Client: My target is a lipoprotein from Sinomonas atrocyanea: MLVPALLTAAALGLSGCSAQLSTKDSCAQYQSIEKNVSTLGGTPSSSQVSGVASQMGTLAQKASDDVKKDIAAIAEGLEGYANGDQSALSTSKVSGAVSHLHTVCSAG

The starting binder is a nanobody: EVQLQASGGGFVQPGGSLRLSCAASGYTSSYYVVGWFRQAPGKEREFVSAILWYLIPVTYYADSVKGRFTISRDNSKNTVYLQMNSLRAEDTATYYCAPGGKAPNVRPPDEYDYWGQGTQVTVSS

Computed backbone of the complex, before any changes:
Amino acid sequence: MLVPALLTAAALGLSGCSAQLSTKDSCAQYQSIEKNVSTLGGTPSSSQVSGVASQMGTLAQKASDDVKKDIAAIAEGLEGYANGDQSALSTSKVSGAVSHLHTVCSAG
Amino acid sequence: EVQLQASGGGFVQPGGSLRLSCAASGYTSSYYVVGWFRQAPGKEREFVSAILWYLIPVTYYADSVKGRFTISRDNSKNTVYLQMNSLRAEDTATYYCAPGGKAPNVRPPDEYDYWGQGTQVTVSS
């Protein structure tokens, strides 16, 4: 008695097409955001910083595990700064995340 | 390695202005901040100002220079500037710029590396 094997290919892609980025692609996107921010003259406005925080947060959601925590820490620091916490970008969490991320991304 | 070169010093009368430049010849992922320090003869090197090298240009100032000095950067020229206004005799010193990177505290000089040659600022009548 043959029972037909129903191949239920679960529609795992129904929630979207977000695949996790490689470390190399995560680094490239981070460096693109950093470069765009670095061309700003003077001290950027609160809304500009909030926009960069949003870009970093979106990247952190899809970044590789090698750099995901670093990008998330940077996004959190930028958001805190945009919300008026003047010290949010001068913490060991943010400076360590930047340093580690640059080390990982320059190694590739 | 970042190679930083300070320039723009000179003689100025009290109340005058000078603009110092700190130009980088290279770029390294190891540095988070660029700082300005100054040292008068017989005194220790003291913090003047700093600016984040990456991300947004957050600035820091010693209390003695707030409102008179402005730090800025132009990333297209790999240069940090220190605009010094309302200069006083006590601002007379050799001014140095240096990269720092691995510590959250931007003020202590031992957090900075690769001290280049300074530029002399002399404020005198």
């Amino acid at each position: 008695m043959l029972v037909p094997a129903l191949l239920t290919a679960a529609a795992l892609g129904l929630s979207g097409c977000s695949a996790q980025l490689s470390t190399k692609d995560s680094c490239a996107q981070y460096q693109s955001i950093e470069k765009n921010v670095s061309t700003l003259g003077g001290t950027p406005s609160s809304s500009q910083v909030s926009g960069v925080a949003s870009q970093m947060g979106t990247l952190a959601q899809k970044a590789s595990d090698d750099v995901k925590k670093d990008i998330a820490a940077i996004a959190e620091g930028l958001e805190g700064y945009a919300n008026g916490d003047q010290s949010a970008l001068s913490t060991s969490k943010v400076s360590g995340a930047v340093s580690h991320l640059h080390t990982v991304c320059s190694a590739g | 390695e970042v190679q930083l070169q300070a320039s723009g010093g000179g003689f100025v009368q009290p109340g005058g202005s000078l603009r110092l430049s700190c130009a980088a010849s290279g770029y390294t992922s190891s540095y988070y901040v660029v700082g300005w320090f100054r040292q008068a003869p017989g005194k220790e090197r003291e913090f003047v100002s700093a600016i984040l090298w990456y991300l947004i240009p957050v600035t820091y100032y010693a209390d003695s220079v707030k409102g008179r000095f402005t730090i800025s950067r132009d990333n297209s020229k790999n240069t940090v500037y220190l605009q010094m206004n309302s200069l006083r005799a006590e601002d007379t010193a050799t001014y140095y710029c240096a990269p720092g990177g691995k510590a959250p505290n931007v003020r202590p000089p031992d957090e900075y590396d690769y001290w280049g040659q300074g530029t002399q600022v002399t404020v005198s009548s």

What does the site look like?

Consultant: It combines helices and loops. The binder's CDR2 lies against a largely nonpolar patch that includes target Val37, Pro44, Val49, Ile74, Leu78, Leu89 and Val98, with binder Tyr32 joining from CDR1. Numbering is sequential along each chain, with no antibody scheme. All structures here are predicted, and the binding outcomes are computed from their interfaces rather than measured. Each step alters the best binder so far, the baseline.

Client: Is Ile56 to Leu a neutral change as far as binding goes?

Consultant: No, it's predicted to be beneficial, and it becomes the baseline. This CDR2 residue keeps its contacts with target Val37, Pro44, Val49, Leu78 and Leu89, and adds Leu40 and Tyr81. Leucine is the same size as isoleucine but branches farther from the backbone, which probably fits this nonpolar pocket better.

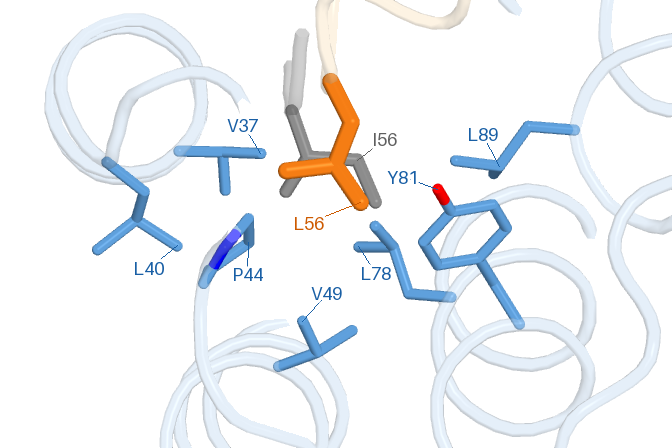
Ile56 to Leu, with the old side chain gray, the new one orange, and target residues including Val37, Leu40 and Tyr81 blue. Throughout, dashed lines are the polar contacts of just the one model drawn; the text counts only contacts that most of the models share.

Client: Any binding benefit from Tyr54 to Trp with Leu55 to Gly?

Consultant: None. The pair is a predicted liability. Trp54 gains hydrogen bonds to target Tyr30 and Glu34, but Gly55 gives up leucine's packing against target Ile74 and Val98 and its backbone hydrogen bond to Glu34. The binder also shifts. Losing the leucine may outweigh the new bonds, though the two effects can't be separated.

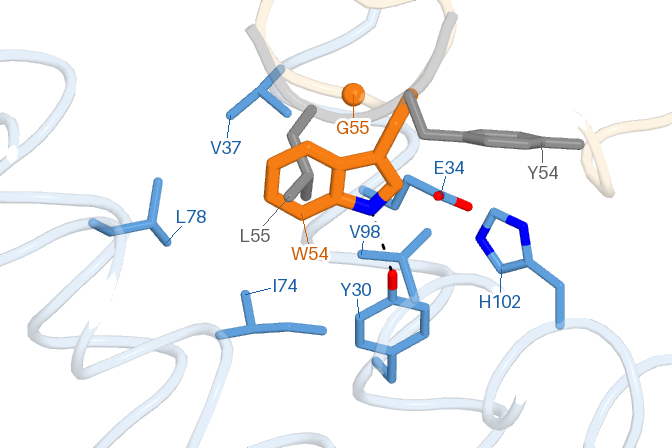
Tyr54 to Trp and Leu55 to Gly, with target Tyr30, Glu34, Ile74 and Val98.

Client: What is the expected binding outcome of Leu52 to Phe?

Consultant: Probably greatly diminished binding. Leu52 in CDR2 rests against target Leu89, and the variant has no reliable predicted placement. A rigid aromatic ring may be too bulky there.

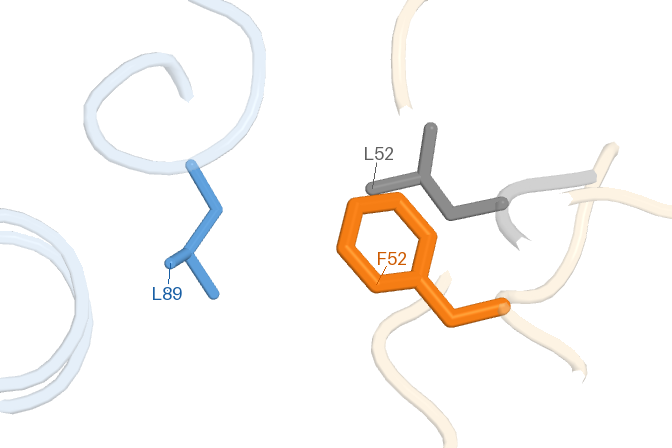
Leu52 to Phe, with target Leu89.

Client: Is the variant with Tyr54 to Met and Pro104 to Asp a stronger or weaker binder than the baseline?

Consultant: Stronger, by prediction, and both substitutions carry forward. Met54 keeps tyrosine's contact with target Val98 but loses His102. In CDR3, Pro104 only grazes target Ser90, Thr91 and Ser92, and Asp104 makes no consistent contact. The binder shifts: its Leu56 trades target Leu78, Tyr81 and Leu89 for Val52, and its Pro57 gains target Leu40 and Gly42. That new seating may explain the gain, but neither substitution can take sole credit.

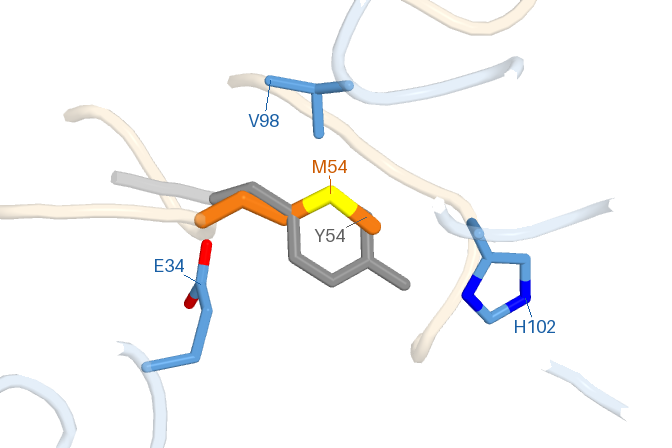
Tyr54 to Met, with target Glu34, Val98 and His102.

Client: Up, down or flat: how does Ile51 to Ala affect binding?

Consultant: Sharply down in the prediction. Ile51 only brushes target Gly41, yet the variant can't be placed with confidence. Contacts don't explain that; perhaps isoleucine supports CDR2 from within the nanobody.

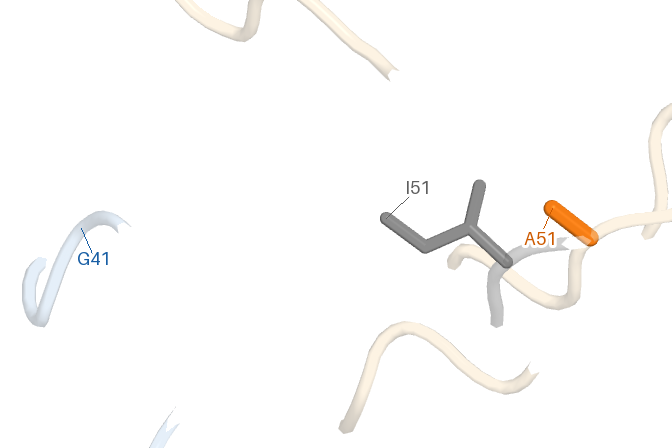
Ile51 to Ala, with target Gly41.

Client: Is Met54 to Glu with Pro57 to Gly a neutral change?

Consultant: No, it's predicted to be highly detrimental. In the baseline, Met54 touches target Val98, and Pro57 fits against the target loop at Leu40, Gly41, Gly42 and Pro44. No dependable complex emerges for the variant. Glutamate could be repelled by nearby target Glu34, glycine could loosen CDR2, or both.

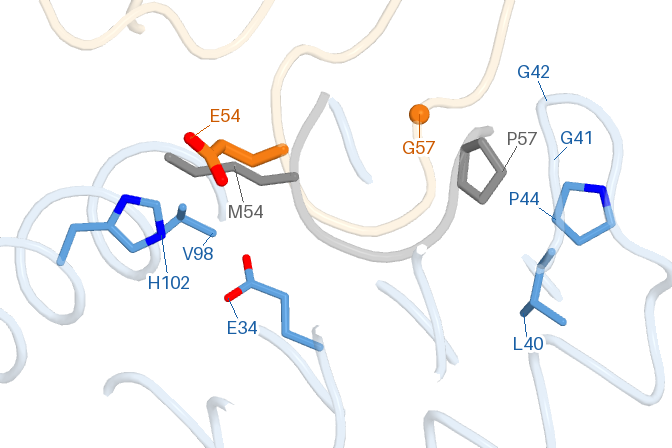
Met54 to Glu and Pro57 to Gly, with target Glu34, Leu40, Pro44 and Val98.

Client: Any binding benefit from Met54 to Arg?

Consultant: None. It's a predicted liability. Arg54 still touches target Val98 and adds a salt bridge to Glu34. However, binder Pro57 loses target Gly41 and Gly42, and binder Leu56 exchanges target Val52 for Leu78. The salt bridge may not repay the disturbed packing and the cost of stripping water from charged groups.

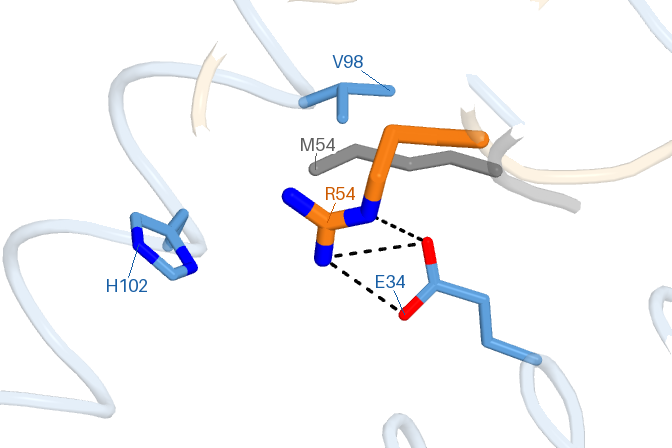
Met54 to Arg, with target Glu34, Val98 and His102.

Client: What is the expected outcome of Tyr32 to Leu?

Consultant: Much weaker predicted binding. Tyr32 hydrogen-bonds to the backbone of target Leu89 and lies against Ser95 and Val98. Leucine keeps only the Ser95 contact, while other contacts come and go around the interface. The position seems to need tyrosine's reach and hydroxyl.

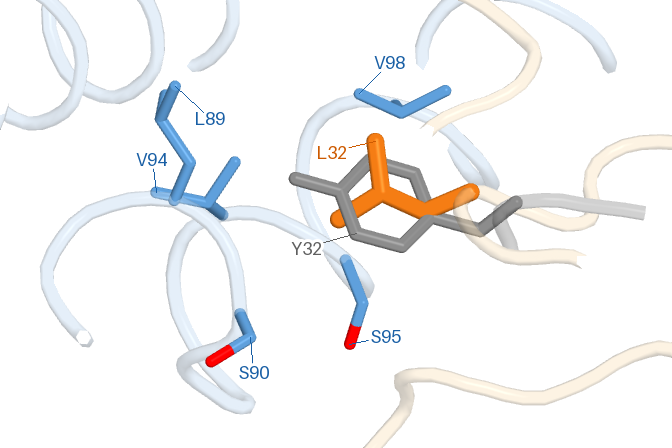
Tyr32 to Leu, with target Leu89, Ser95 and Val98.

Client: Does Ser29 to Leu with Pro57 to Ala make a stronger or weaker binder?

Consultant: Far weaker, by prediction. Ser29 in CDR1 merely skims target His102, whereas Pro57 sits against the target loop around Gly41. The variant has no trustworthy bound arrangement. Losing proline is the likelier cause, but this step doesn't isolate it.

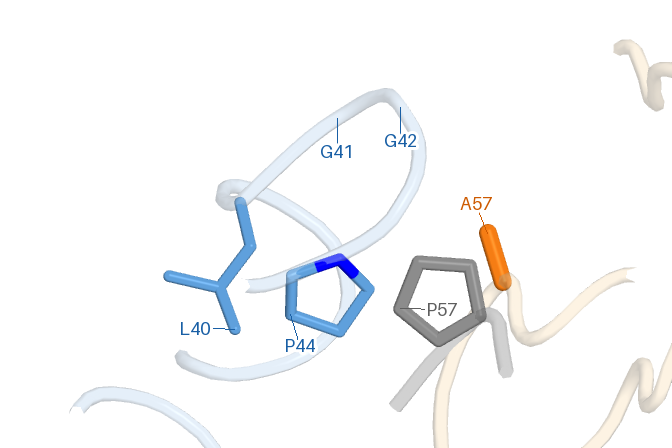
Pro57 to Ala, with target Leu40, Gly41, Gly42 and Pro44.

Client: Up, down or flat for Leu56 to Glu with Pro108 to Met?

Consultant: Predicted binding goes far down, and the placement becomes uncertain. Pro108 in CDR3 has no lasting target contact, while Leu56 sits among target Val37, Pro44, Val49 and Val52. Burying a charge in that pocket is probably the main cost, although Met108 may contribute.

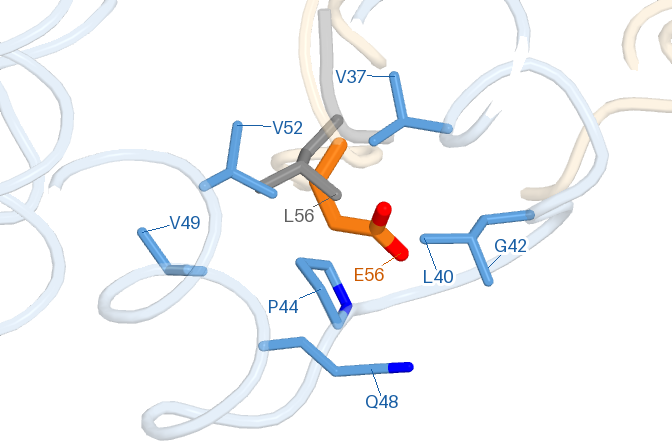
Leu56 to Glu, overlaid on the baseline's pose, with target Val37, Pro44, Val49 and Val52.

Client: Is Leu55 to Trp with Thr59 to His neutral for binding?

Consultant: No, it's computed to be very detrimental. Leu55 nestles against target Ile74 and Val98, and Thr59 hydrogen-bonds to target Thr43. Both replacements are larger, so either could crowd its spot, but there is no convincing complex to show which.

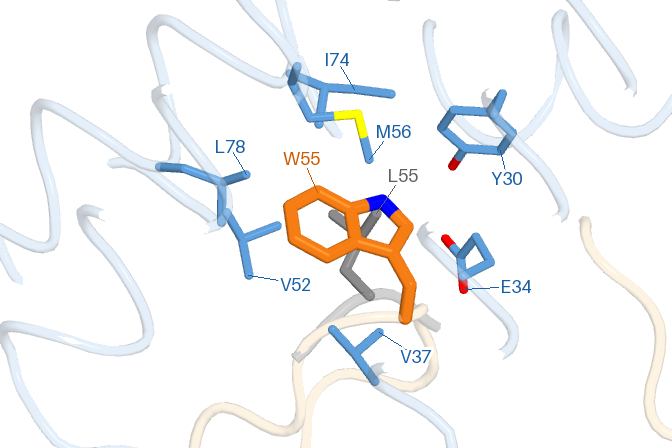
Leu55 to Trp, overlaid on the baseline's pose, with target Tyr30, Glu34, Ile74 and Leu78.

Client: Any benefit from Pro57 to Ser?

Consultant: None. It's a major predicted liability, enough by itself to leave the binder without a clear placement. Proline's ring both restrains the backbone and presents a compact nonpolar surface to the target loop from Leu40 to Pro44. Flexible, polar serine probably does neither job well.

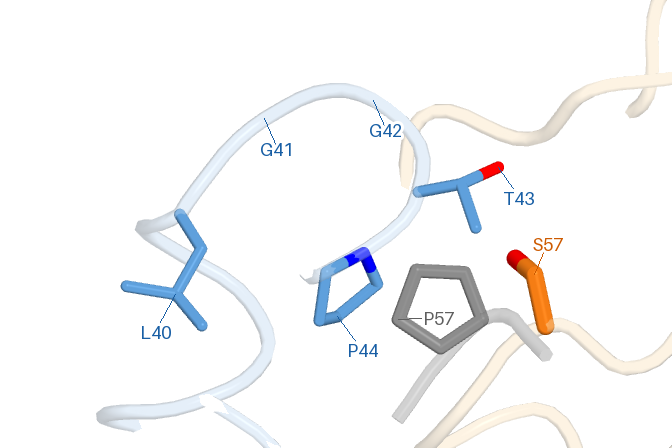
Pro57 to Ser, with target Leu40 through Pro44.

Client: What is the expected outcome of Leu56 to Tyr?

Consultant: Probably greatly diminished binding, with no reliable model of the complex. The pocket that holds leucine between target Val37, Pro44, Val49 and Val52 may be too tight for a long ring and poorly suited to its hydroxyl.

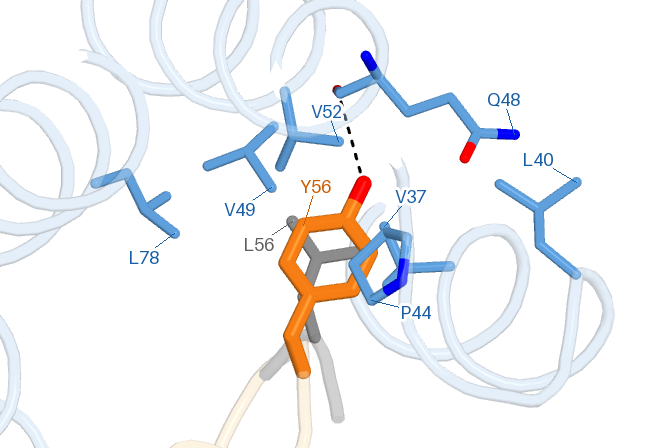
Leu56 to Tyr, with target Val37, Pro44, Val49 and Val52.

Client: Is the Pro57 to Tyr variant stronger or weaker than the baseline?

Consultant: Much weaker in the prediction, and its position on the target is unresolved. Tyrosine offers more surface to the target loop around Gly41, yet fares as poorly as serine. Together with the paired glycine and alanine substitutions, that suggests proline's shape and rigidity are what matter.

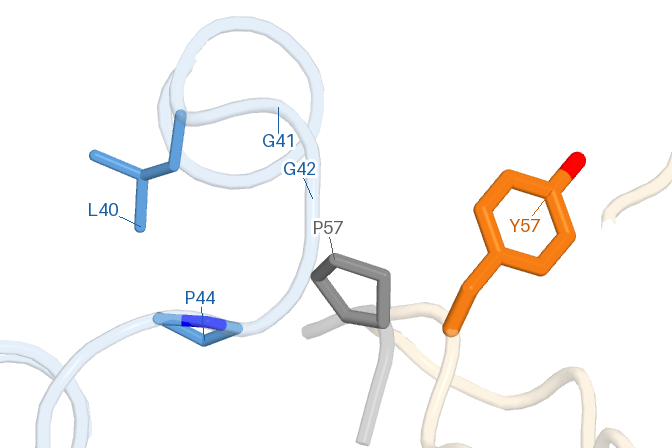
Pro57 to Tyr, with target Leu40, Gly41, Gly42 and Pro44.

Client: Up, down or flat for Ala103 to Leu?

Consultant: Predicted binding goes up, and this becomes the baseline. Ala103 in CDR3 has no consistent target contact. Leu103 leans on target Ser90, and its backbone hydrogen-bonds to target Ser95 and the backbone of Ser92. Binder Tyr60 also reaches target Ser90, binder Lys102 meets target Gly96, and binder Asp104 hydrogen-bonds to target Ser92. The larger side chain seems to settle CDR3 against this edge of the site.

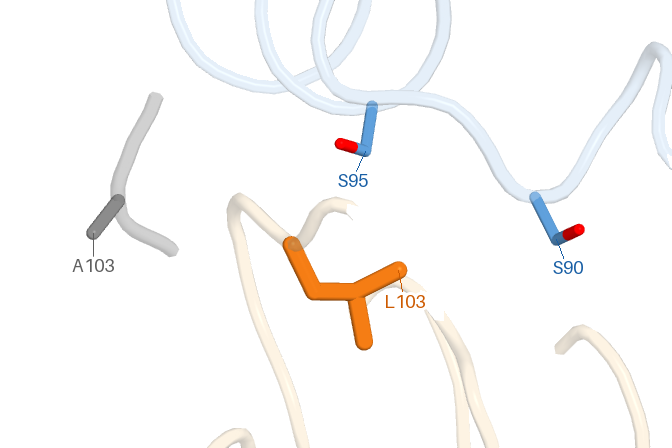
Ala103 to Leu, with the old binder overlaid on the new pose beside target Ser90 and Ser95.

Client: Is Lys102 to Glu with Val106 to Ile a neutral change?

Consultant: No, it's predicted to be detrimental. Lys102 lies against target Ser92 and Gly96, whereas Glu102 hardly reaches target Ser95. Ile106 loses valine's faint contact with target Ser90. Binder Tyr60 gains a hydrogen bond to the backbone of target Gln86, but binder Leu103 loses its backbone bonds, suggesting that the pair unsettles CDR3.

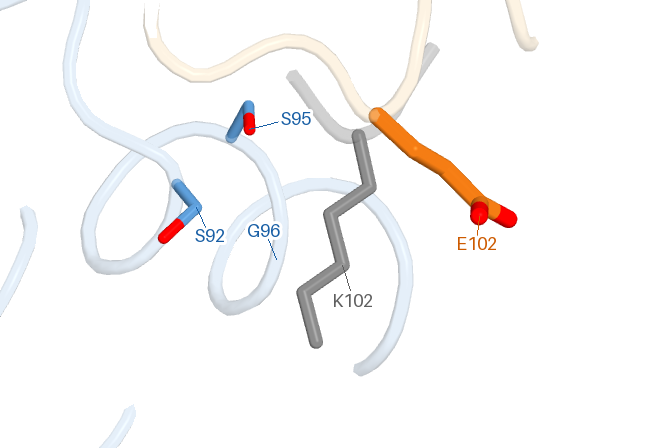
Lys102 to Glu, with target Ser92, Ser95 and Gly96.

Client: Any benefit from Trp53 to Leu with Lys102 to Glu?

Consultant: None. It's a large predicted liability. Glu102 keeps target Ser92 but loses Gly96, and binder Leu103 and Asp104 lose their hydrogen bonds to the target. Leu103's bonds vanish in both Glu102 variants, which casts suspicion on glutamate without isolating it. Neither tryptophan nor leucine at binder position 53 steadily touches the target, so any effect there is presumably on loop shape.

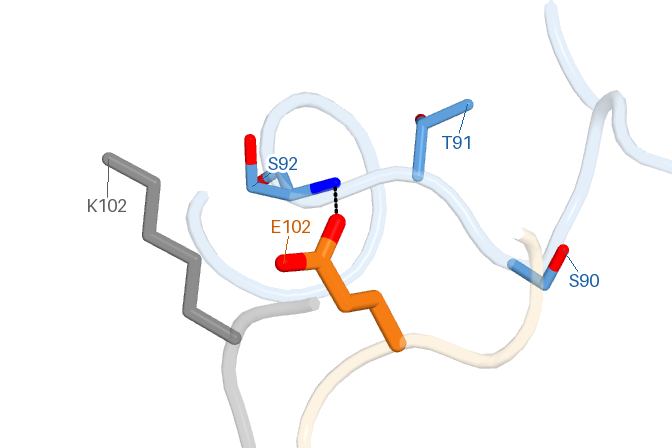
Lys102 to Glu, with the old binder overlaid on the new pose beside target Ser90, Thr91 and Ser92.

Client: Which design comes out best overall?

Consultant: The one with Ile56 to Leu, Tyr54 to Met, Pro104 to Asp and Ala103 to Leu. It is predicted to bind far better than the start, with a confidently modelled interface.

Its sequence is: EVQLQASGGGFVQPGGSLRLSCAASGYTSSYYVVGWFRQAPGKEREFVSAILWMLLPVTYYADSVKGRFTISRDNSKNTVYLQMNSLRAEDTATYYCAPGGKLDNVRPPDEYDYWGQGTQVTVSS

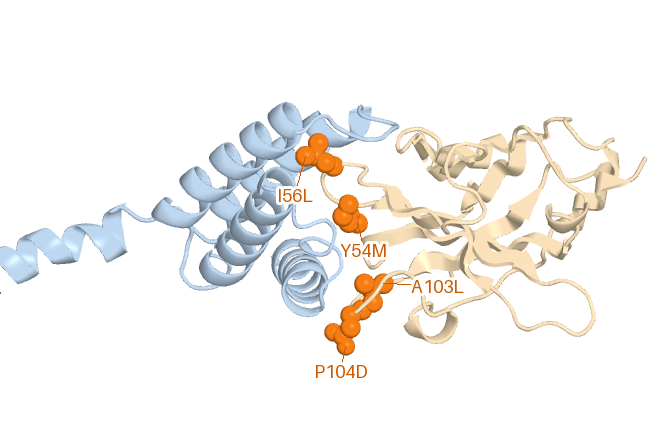
The final complex, with the target pale blue, the binder pale orange, and side chains that differ from the start as orange spheres.

Client: So what does this target want from a binder?

Consultant: The predictions favor a closely fitted, nonpolar CDR2. That means leucine at binder position 52 against target Leu89, at 55 against target Ile74 and Val98, and at 56 in the valine-lined pocket, with proline at 57 against the target loop. Methionine at 54 does better than arginine, despite arginine's salt bridge.

Around that core, they favor tyrosine at binder position 32 for its packing and hydrogen bond, and leucine at 103, flanked by Lys102 and Asp104, to engage the target from Ser90 to Gly96. Binder Thr59 and framework Arg73 supply further hydrogen bonds, though no step isolates their value.

They argue against aromatic rings at binder positions 52 and 56, replacing Pro57, and trimming Ile51. Glutamate at 54, 56 or 102, glycine or tryptophan at 55, and loss of Trp53 also look best avoided, though that evidence comes only from paired substitutions.